# A minibinder for a Xanthomonadales carboxypeptidase regulatory-like domain

A loop methionine, followed by an alanine and a glycine, was the landmark of this site on the carboxypeptidase regulatory-like domain-containing protein from a Xanthomonadales bacterium. The site also included a valine-rich strand ending in an acidic turn.

Target sequence: MSDPVTGAIRGSVTDTQGEDLPGVTVTLKGLSNSQPTKVVVSDAEGQFRFLGLPPGQYEVIAQMAGFSPFDDRDVYVRIDQTTQVRVVLSPNHME

Starting minibinder, 75 residues: SLYLSYKEGMRAFAAVMEKFPDGISEEAAKVAQKIIKAALEGRITKREFVEIAKEAFSDEMVKEFKKVFGLDDEQ

Modelled complex:
Amino acid sequence: MSDPVTGAIRGSVTDTQGEDLPGVTVTLKGLSNSQPTKVVVSDAEGQFRFLGLPPGQYEVIAQMAGFSPFDDRDVYVRIDQTTQVRVVLSPNHME
Amino acid sequence: SLYLSYKEGMRAFAAVMEKFPDGISEEAAKVAQKIIKAALEGRITKREFVEIAKEAFSDEMVKEFKKVFGLDDEQ
């Protein structure tokens, strides 16, 4: 069964020096629809994805211990398109 | 090998979750953050990681964590 009225989000997670960050928790929240919150984890290359998303506005939050959280509320999903999100995590200032 | 390093923790989490593309619950995500923070601080063993993970991760996911850490010596 497929859902022909969906899109996707893909993204990458790196630190400020461009190193891929595996194991980052990435939370997706629908802002303009009833999409339940989804949580995935970045892979060994720092990549993540959310498939089968109804079109709309979304919030993407990325969290990893030792880094300040990333939060982008202006992520838009369109039918048959994959929206790219680039996450760069900065170390906490309390180093 | 008794204590889990931060990088071991991040790589283990990534490796296991690649097998579960549907993701995890918000509760499991919070537990994962606590575990990774403990690993960053040098305060967690591989066995403790697994025991804490049981509270919020599925039995199948916990089994995979055990495999990655070499704690699954019975099948």
């Amino acid at each position: 069964m497929s859902d022909p009225v969906t899109g996707a989000i893909r993204g990458s997670v790196t630190d400020t020096q461009g190193e891929d960050l595996p194991g980052v928790t990435v939370t997706l929240k629908g802002l303009s629809n009833s999409q339940p919150t989804k949580v995935v984890v970045s892979d060994a290359e720092g990549q993540f994805r959310f498939l089968g998303l109804p079109p709309g506005q979304y919030e993407v939050i990325a969290q990893m211990a030792g880094f300040s959280p990333f939060d982008d509320r202006d992520v838009y999903v369109r039918i048959d398109q994959t929206t790219q999100v680039r996450v760069v995590l900065s170390p906490n200032h309390m180093e | 090998s008794l204590y889990l390093s931060y990088k071991e923790g991040m790589r283990a989490f990534a490796a296991v979750m690649e097998k579960f593309p549907d993701g995890i619950s918000e509760e499991a995500a919070k537990v994962a953050q606590k575990i990774i923070k403990a690993a960053l601080e040098g305060r967690i063993t591989k066995r403790e990681f697994v025991e804490i993970a049981k509270e919020a991760f599925s039995d199948e996911m916990v089994k995979e964590f055990k495999k990655v850490f070499g704690l699954d010596d019975e099948q």

Every structure and effect on binding here came from a prediction, so each is presumably a reasonable guess, but none was measured.

At the start, the binder's first helix lay across target M64, P22, V41 and D43. The following loop met target V39, and the second helix reached target T37, T25, Q63 and A65. Each step applied a pair of swaps to the best design so far.

## The M64 loop and the acidic turn

Step 1 combined M10->R and Q33->N. Binder M10 had rested on target P22 and M64, while Q33 had hydrogen-bonded to target T25 and the backbone of Q63 and A65. The variant scored above the start, and both swaps were carried forward. R10 kept only the M64 contact, the shorter N33 merely grazed its neighbors, and binder Y6 came off M64. These thinner contacts did not explain the gain.

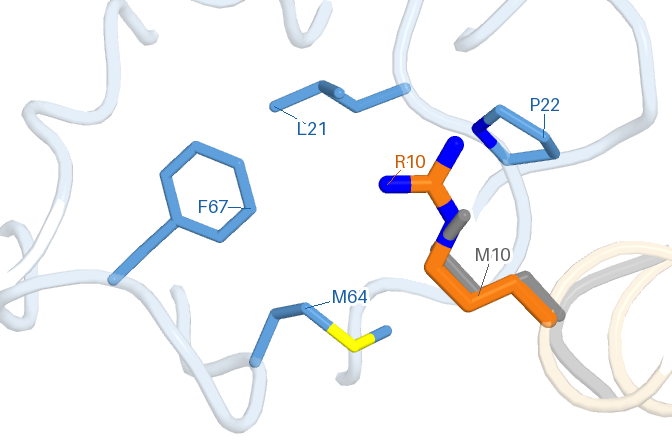
M10->R, with the old side chain in gray, the new one in orange, and target L21, P22, M64 and F67 in blue. Dashes in these pictures mark polar contacts in a single prediction; the text follows the consensus of the predictions, so the two can differ.

Step 2 tried E18->K and L40->F. In the first helix, E18 had bonded to the backbone of target A44, close to the like charges of D43 and E45. In the second, L40 had only brushed target A65 and G66. The pair was predicted to bind more weakly and was dropped. F40 reached target G66 and M94, and binder Y6 and R10 gained contacts, but K18 found no lasting partner. Losing the A44 bond may have outweighed any relief of charge repulsion.

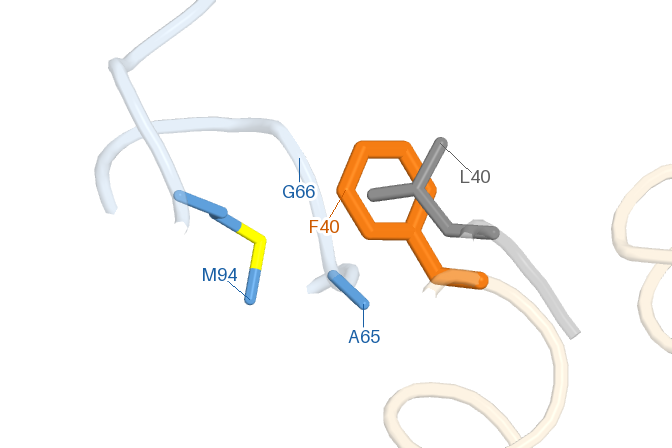
L40->F beside target A65, G66 and M94.

Step 3 paired Y6->F with A29->V. Binder Y6 had hydrogen-bonded to the backbone of target A65, and A29, in the second helix, had skimmed target T25 and V39. The result scored far below the best design so far and was discarded. No reliable binding arrangement emerged. Phenylalanine lacks the hydroxyl that presumably made the bond, though the bulkier valine could also have crowded the interface.

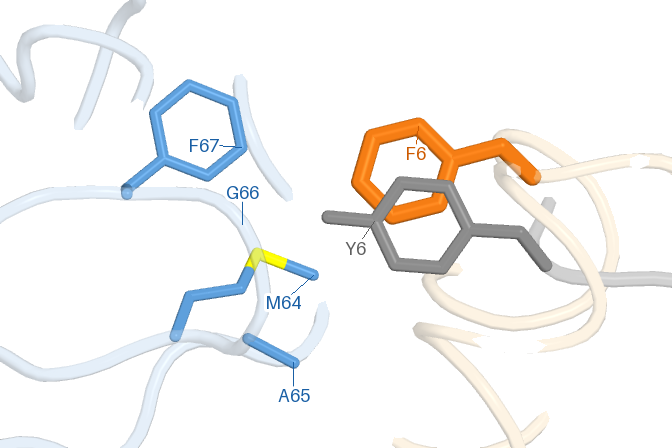
Y6->F near target M64, A65, G66 and F67.

Step 4 made I24->L and N33->R. The binder's loop residue I24 had leaned on target V39 and joined it in a backbone-to-backbone hydrogen bond, while N33 had sat loosely by target T25 and the M64 loop. This variant was expected to be a much weaker binder and was set aside. Its placement was uncertain, but arginine may have been too long, or leucine the wrong shape beside the strand.

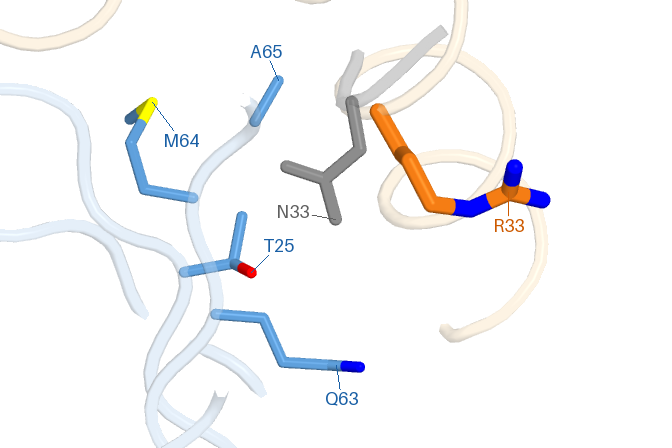
N33->R overlaid on the earlier design's pose, with target T25, Q63, M64 and A65.

Step 5 brought N33->Q, a return to the starting residue, and D59->P in the fourth helix. N33 had made only glancing contact with target T25 and Q63 through A65, and D59 had no steady target partner. The swaps were computed to be favorable, and both were kept. Q33 lay against target T25 and M64 and bonded to the A65 backbone. Glutamine's extra methylene probably gave its amide the necessary reach, although P59, still off the interface, might have contributed through the fold.

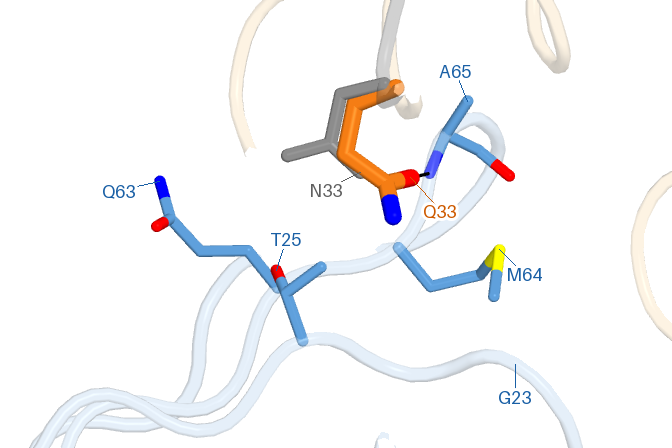
N33->Q among target G23, T25, Q63, M64 and A65.

Step 6 introduced Y6->Q and I36->M. Y6 had retained its bond to the target A65 backbone, whereas I36, in the second helix, had scarcely reached target G23 and A65. Predicted to bind more tightly, this became the best design so far. Q6 preserved the bond, and both new side chains settled against target M64. Binder Q33 moved its packing from target T25 to Q63, while binder A29 and K37 stopped packing against T25 and A65, respectively. Flexible, unbranched side chains may have fitted better around the target methionine, but neither swap was tested alone.

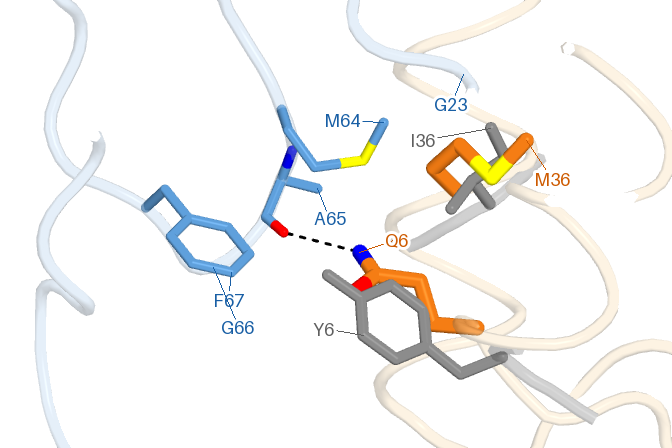
Y6->Q and I36->M with target G23 and M64 through F67.

Step 7 tested R10->K with E18->Y. R10 had lain against target M64, and E18 had touched target D43 and bonded to the A44 backbone. The combination was computed to be highly unfavorable and was not kept. It had no dependable pose. Lysine preserves charge but lacks arginine's flat guanidinium group, and tyrosine puts a large ring in place of a carboxylate, so either change might have disturbed the fit.

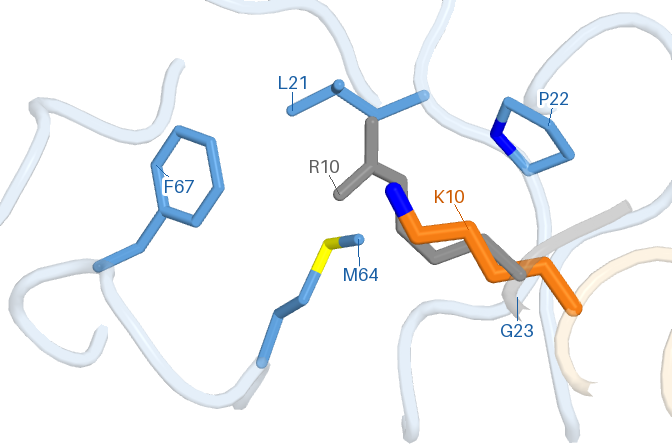
R10->K beside target L21, P22, G23, M64 and F67.

## The valine strand

Step 8 combined I24->M with A56->G. I24 had held target V39 through packing and a backbone bond, while A56 sat in a binder loop without steady target contact. The variant scored below the best design so far and was dropped. M24 kept the V39 interactions and also reached target V41, but binder Q33 lost its bond to A65. That loss may have mattered, or G56, still off the interface, may have loosened the fold.

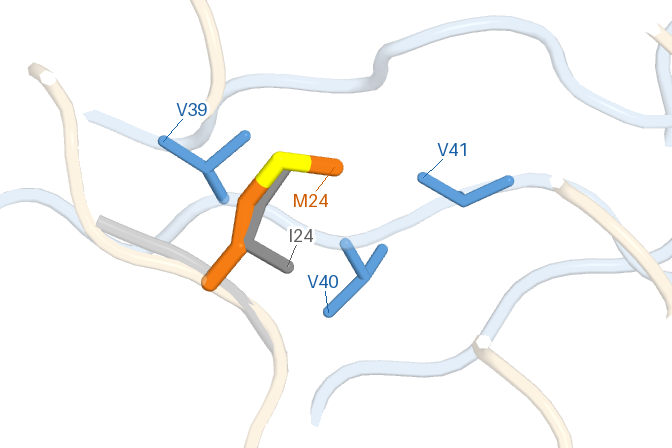
I24->M against target V39, V40 and V41.

Step 9 joined I24->M, at the same V39 contact, to F13->A. The F13 ring, in the first helix, had covered target G23 and V41. A weaker binder was expected from this pair, and neither swap was retained. M24 still held V39, but A13 hardly reached the ring's former partners, and binder E18 lost its bond to target A44. Glycine leaves room for a large neighbor, and a methyl group probably left that space underfilled.

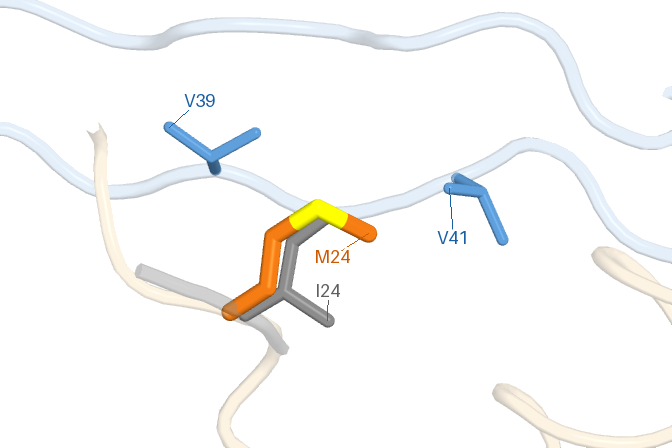
I24->M with target V39 and V41.

## The helix faces and the connecting loop

Step 10 made Q6->V and Q33->V. Both binder glutamines had bonded to the target A65 backbone. Q6 had also touched M64, and Q33 had bonded to target T25 and the Q63 backbone. The variant was predicted to bind far more weakly and was rejected. It could not be placed with confidence. Valine is short and has no side-chain hydrogen-bonding group, so the swaps plausibly removed the polar hold on the target loop.

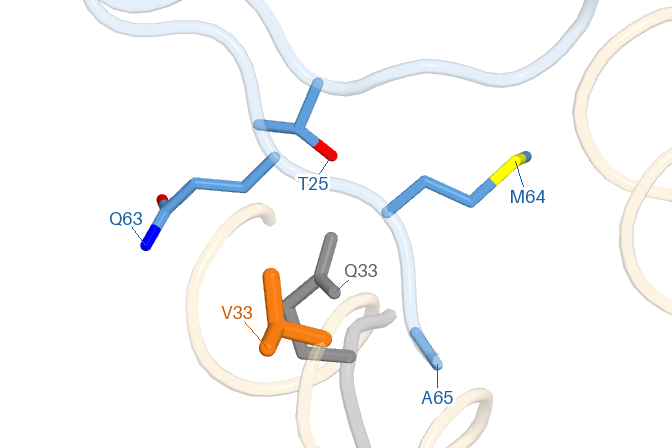
Q33->V facing target T25, Q63, M64 and A65.

Step 11 paired A14->S with L40->T. In the first helix, A14 had nestled against target P22 and D43, while L40 had lain at the fringe of target A65 and G66. This design scored far below the best design so far, which stayed in place. No trustworthy pose was available to explain why. A hydroxyl may have been costly to bury at position 14, and both swaps could have weakened their helices.

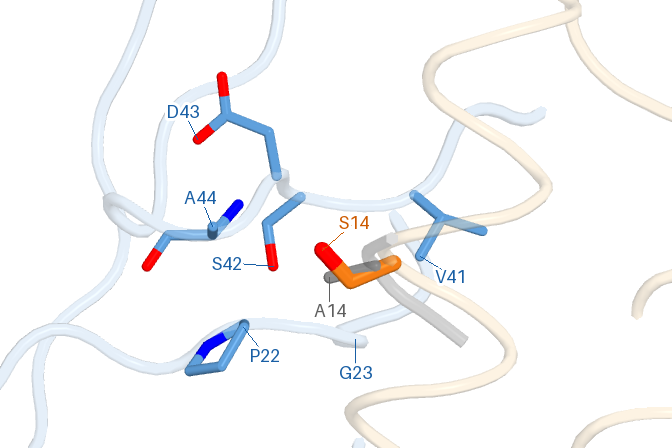
A14->S near target P22, G23 and V41 through A44.

Step 12 applied I24->M and L40->Y, changing the binder's partner for target V39 and its light contact with A65 and G66. The pair was computed to be strongly unfavorable and was discarded. M24 maintained the V39 interactions, and Y40 pressed against A65 and G66. However, binder E18 and Q33 lost their bonds to the target backbone, suggesting that the added bulk displaced more useful interactions.

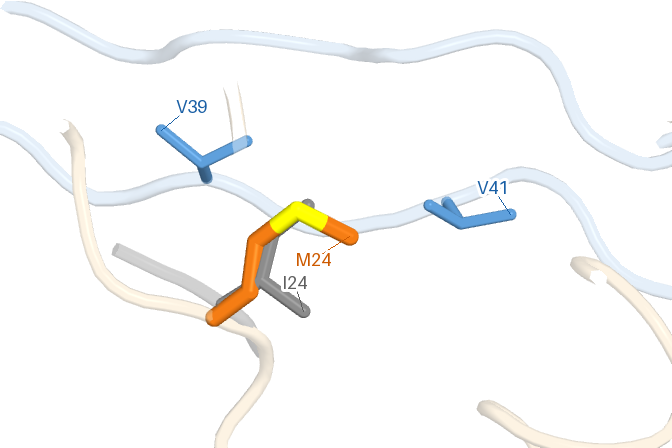
I24->M alongside target V39 and V41.

Step 13 tried Q6->L and F13->H. Q6 had contacted target M64 and bonded to A65, and F13 had rested over target G23 and V41. The prediction was for much weaker binding, so both swaps were dropped. The binder's position was unresolved. Leucine cannot reproduce an amide's hydrogen bond, and the smaller, more polar histidine may have suited the glycine and valine patch poorly.

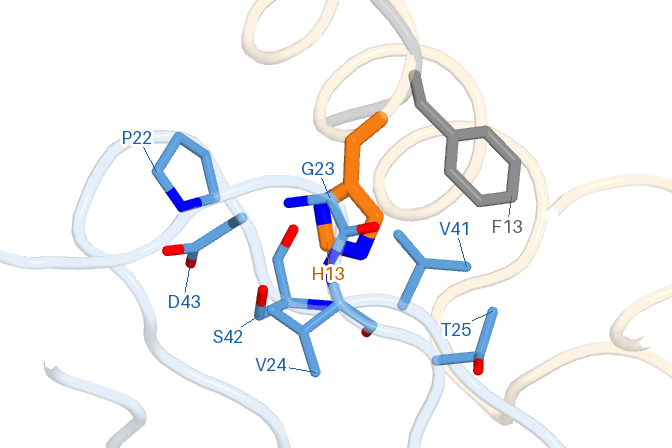
F13->H overlaid on the earlier design's pose, near target P22 through T25 and V41 through D43.

Step 14 combined I24->T and A29->E. I24 had lain against target V39, which A29 had only grazed. The variant was expected to be a far weaker binder and went no further. No convincing complex was predicted. Threonine keeps isoleucine's branching but offers less nonpolar surface, and glutamate may have brought an unpaired charge to the valine strand.

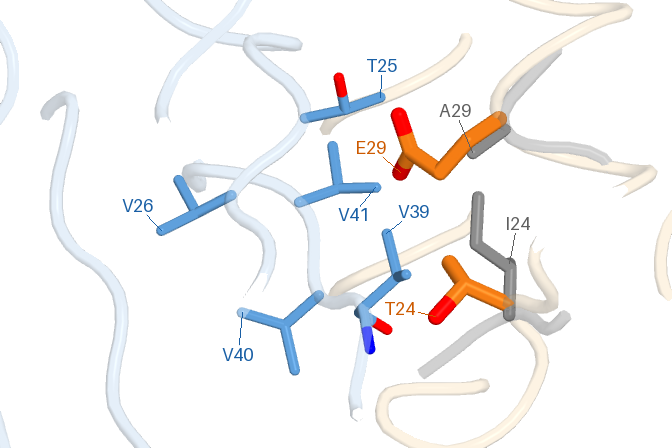
I24->T and A29->E overlaid on the earlier design's pose, with target T25, V26 and V39 through V41.

Step 15 made R10->V and A14->S. R10 had flanked target M64, and A14 had fitted against target P22 and D43. The result scored far below the best design so far and was not adopted. The binder shifted, with V10 meeting target P22, D43 and A44 and S14 only skimming D43 and A44. Binder M17 and Q33 gained packing, but Q6 lost both M64 and A65. The first helix's departure from that loop probably cost more than the new contacts supplied.

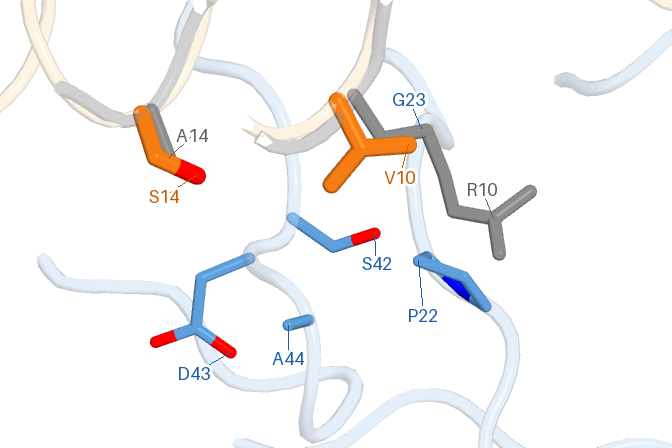
R10->V and A14->S, with the old binder overlaid on the variant's pose, near target P22, G23, S42, D43 and A44.

Step 16 paired Q33->V with M36->Y. Q33 had bonded to target T25 and the Q63 and A65 backbone, while M36 had leaned on target M64. The variant was predicted to bind much more weakly and was set aside. Y36 kept the M64 contact and bonded to the target G23 backbone, but V33 made no lasting contact. The new bond apparently could not replace the glutamine's network.

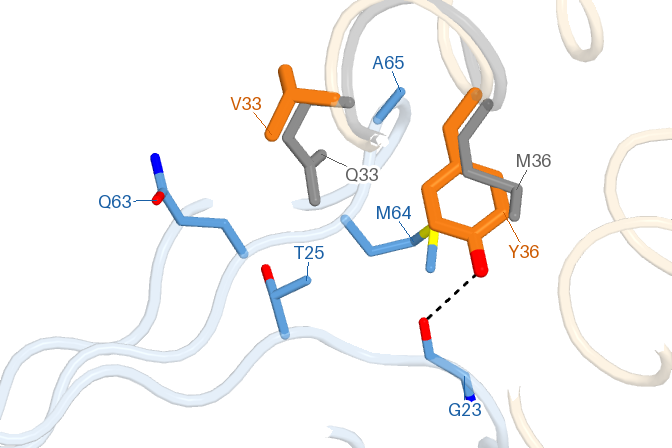
Q33->V and M36->Y among target G23, T25, Q63, M64 and A65.

## The whole interface

The best design overall came from step 6 and scored far above the start. It carried Y6->Q, M10->R, I36->M and D59->P, with Q33 restored.

Final sequence: SLYLSQKEGRRAFAAVMEKFPDGISEEAAKVAQKIMKAALEGRITKREFVEIAKEAFSPEMVKEFKKVFGLDDEQ

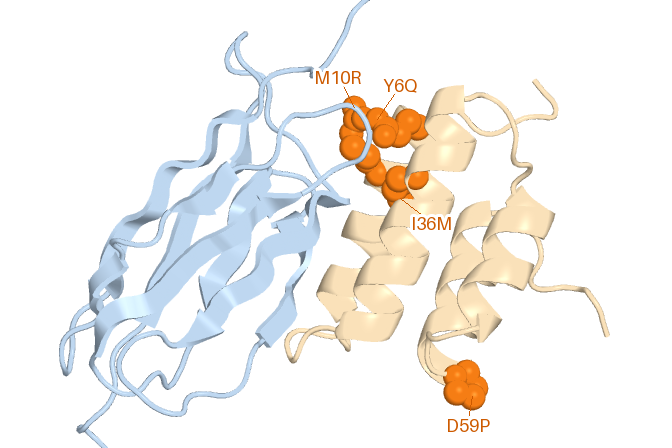
The final complex, with the target in pale blue, the binder in pale orange, and side chains that differ from the start as orange spheres.

Because swaps came in pairs, preferences at single positions remained inferences. The predictions favored surrounding target M64 with long, flexible side chains, here binder Q6, R10 and M36. They also favored hydrogen-bonding groups at binder positions 6 and 33 that reached the target A65 backbone, with Q33 also engaging T25 and Q63.

Elsewhere, the favored binder placed hydrophobic I24 against target V39 with their backbones paired, aromatic F13 over G23 and V41, M17 on V41, E26 on T37, and small A14 against P22 and D43. Binder E18 kept its bond to target A44 despite the neighboring acids.

The predictions disfavored variants with nonpolar residues at binder positions 6 or 33, arginine at 33, a smaller residue at 13, serine at 14, or any tested replacement of R10, E18, I24, A29 or L40. Extra packing at the rim brought no predicted benefit when existing hydrogen bonds to the target backbone were lost.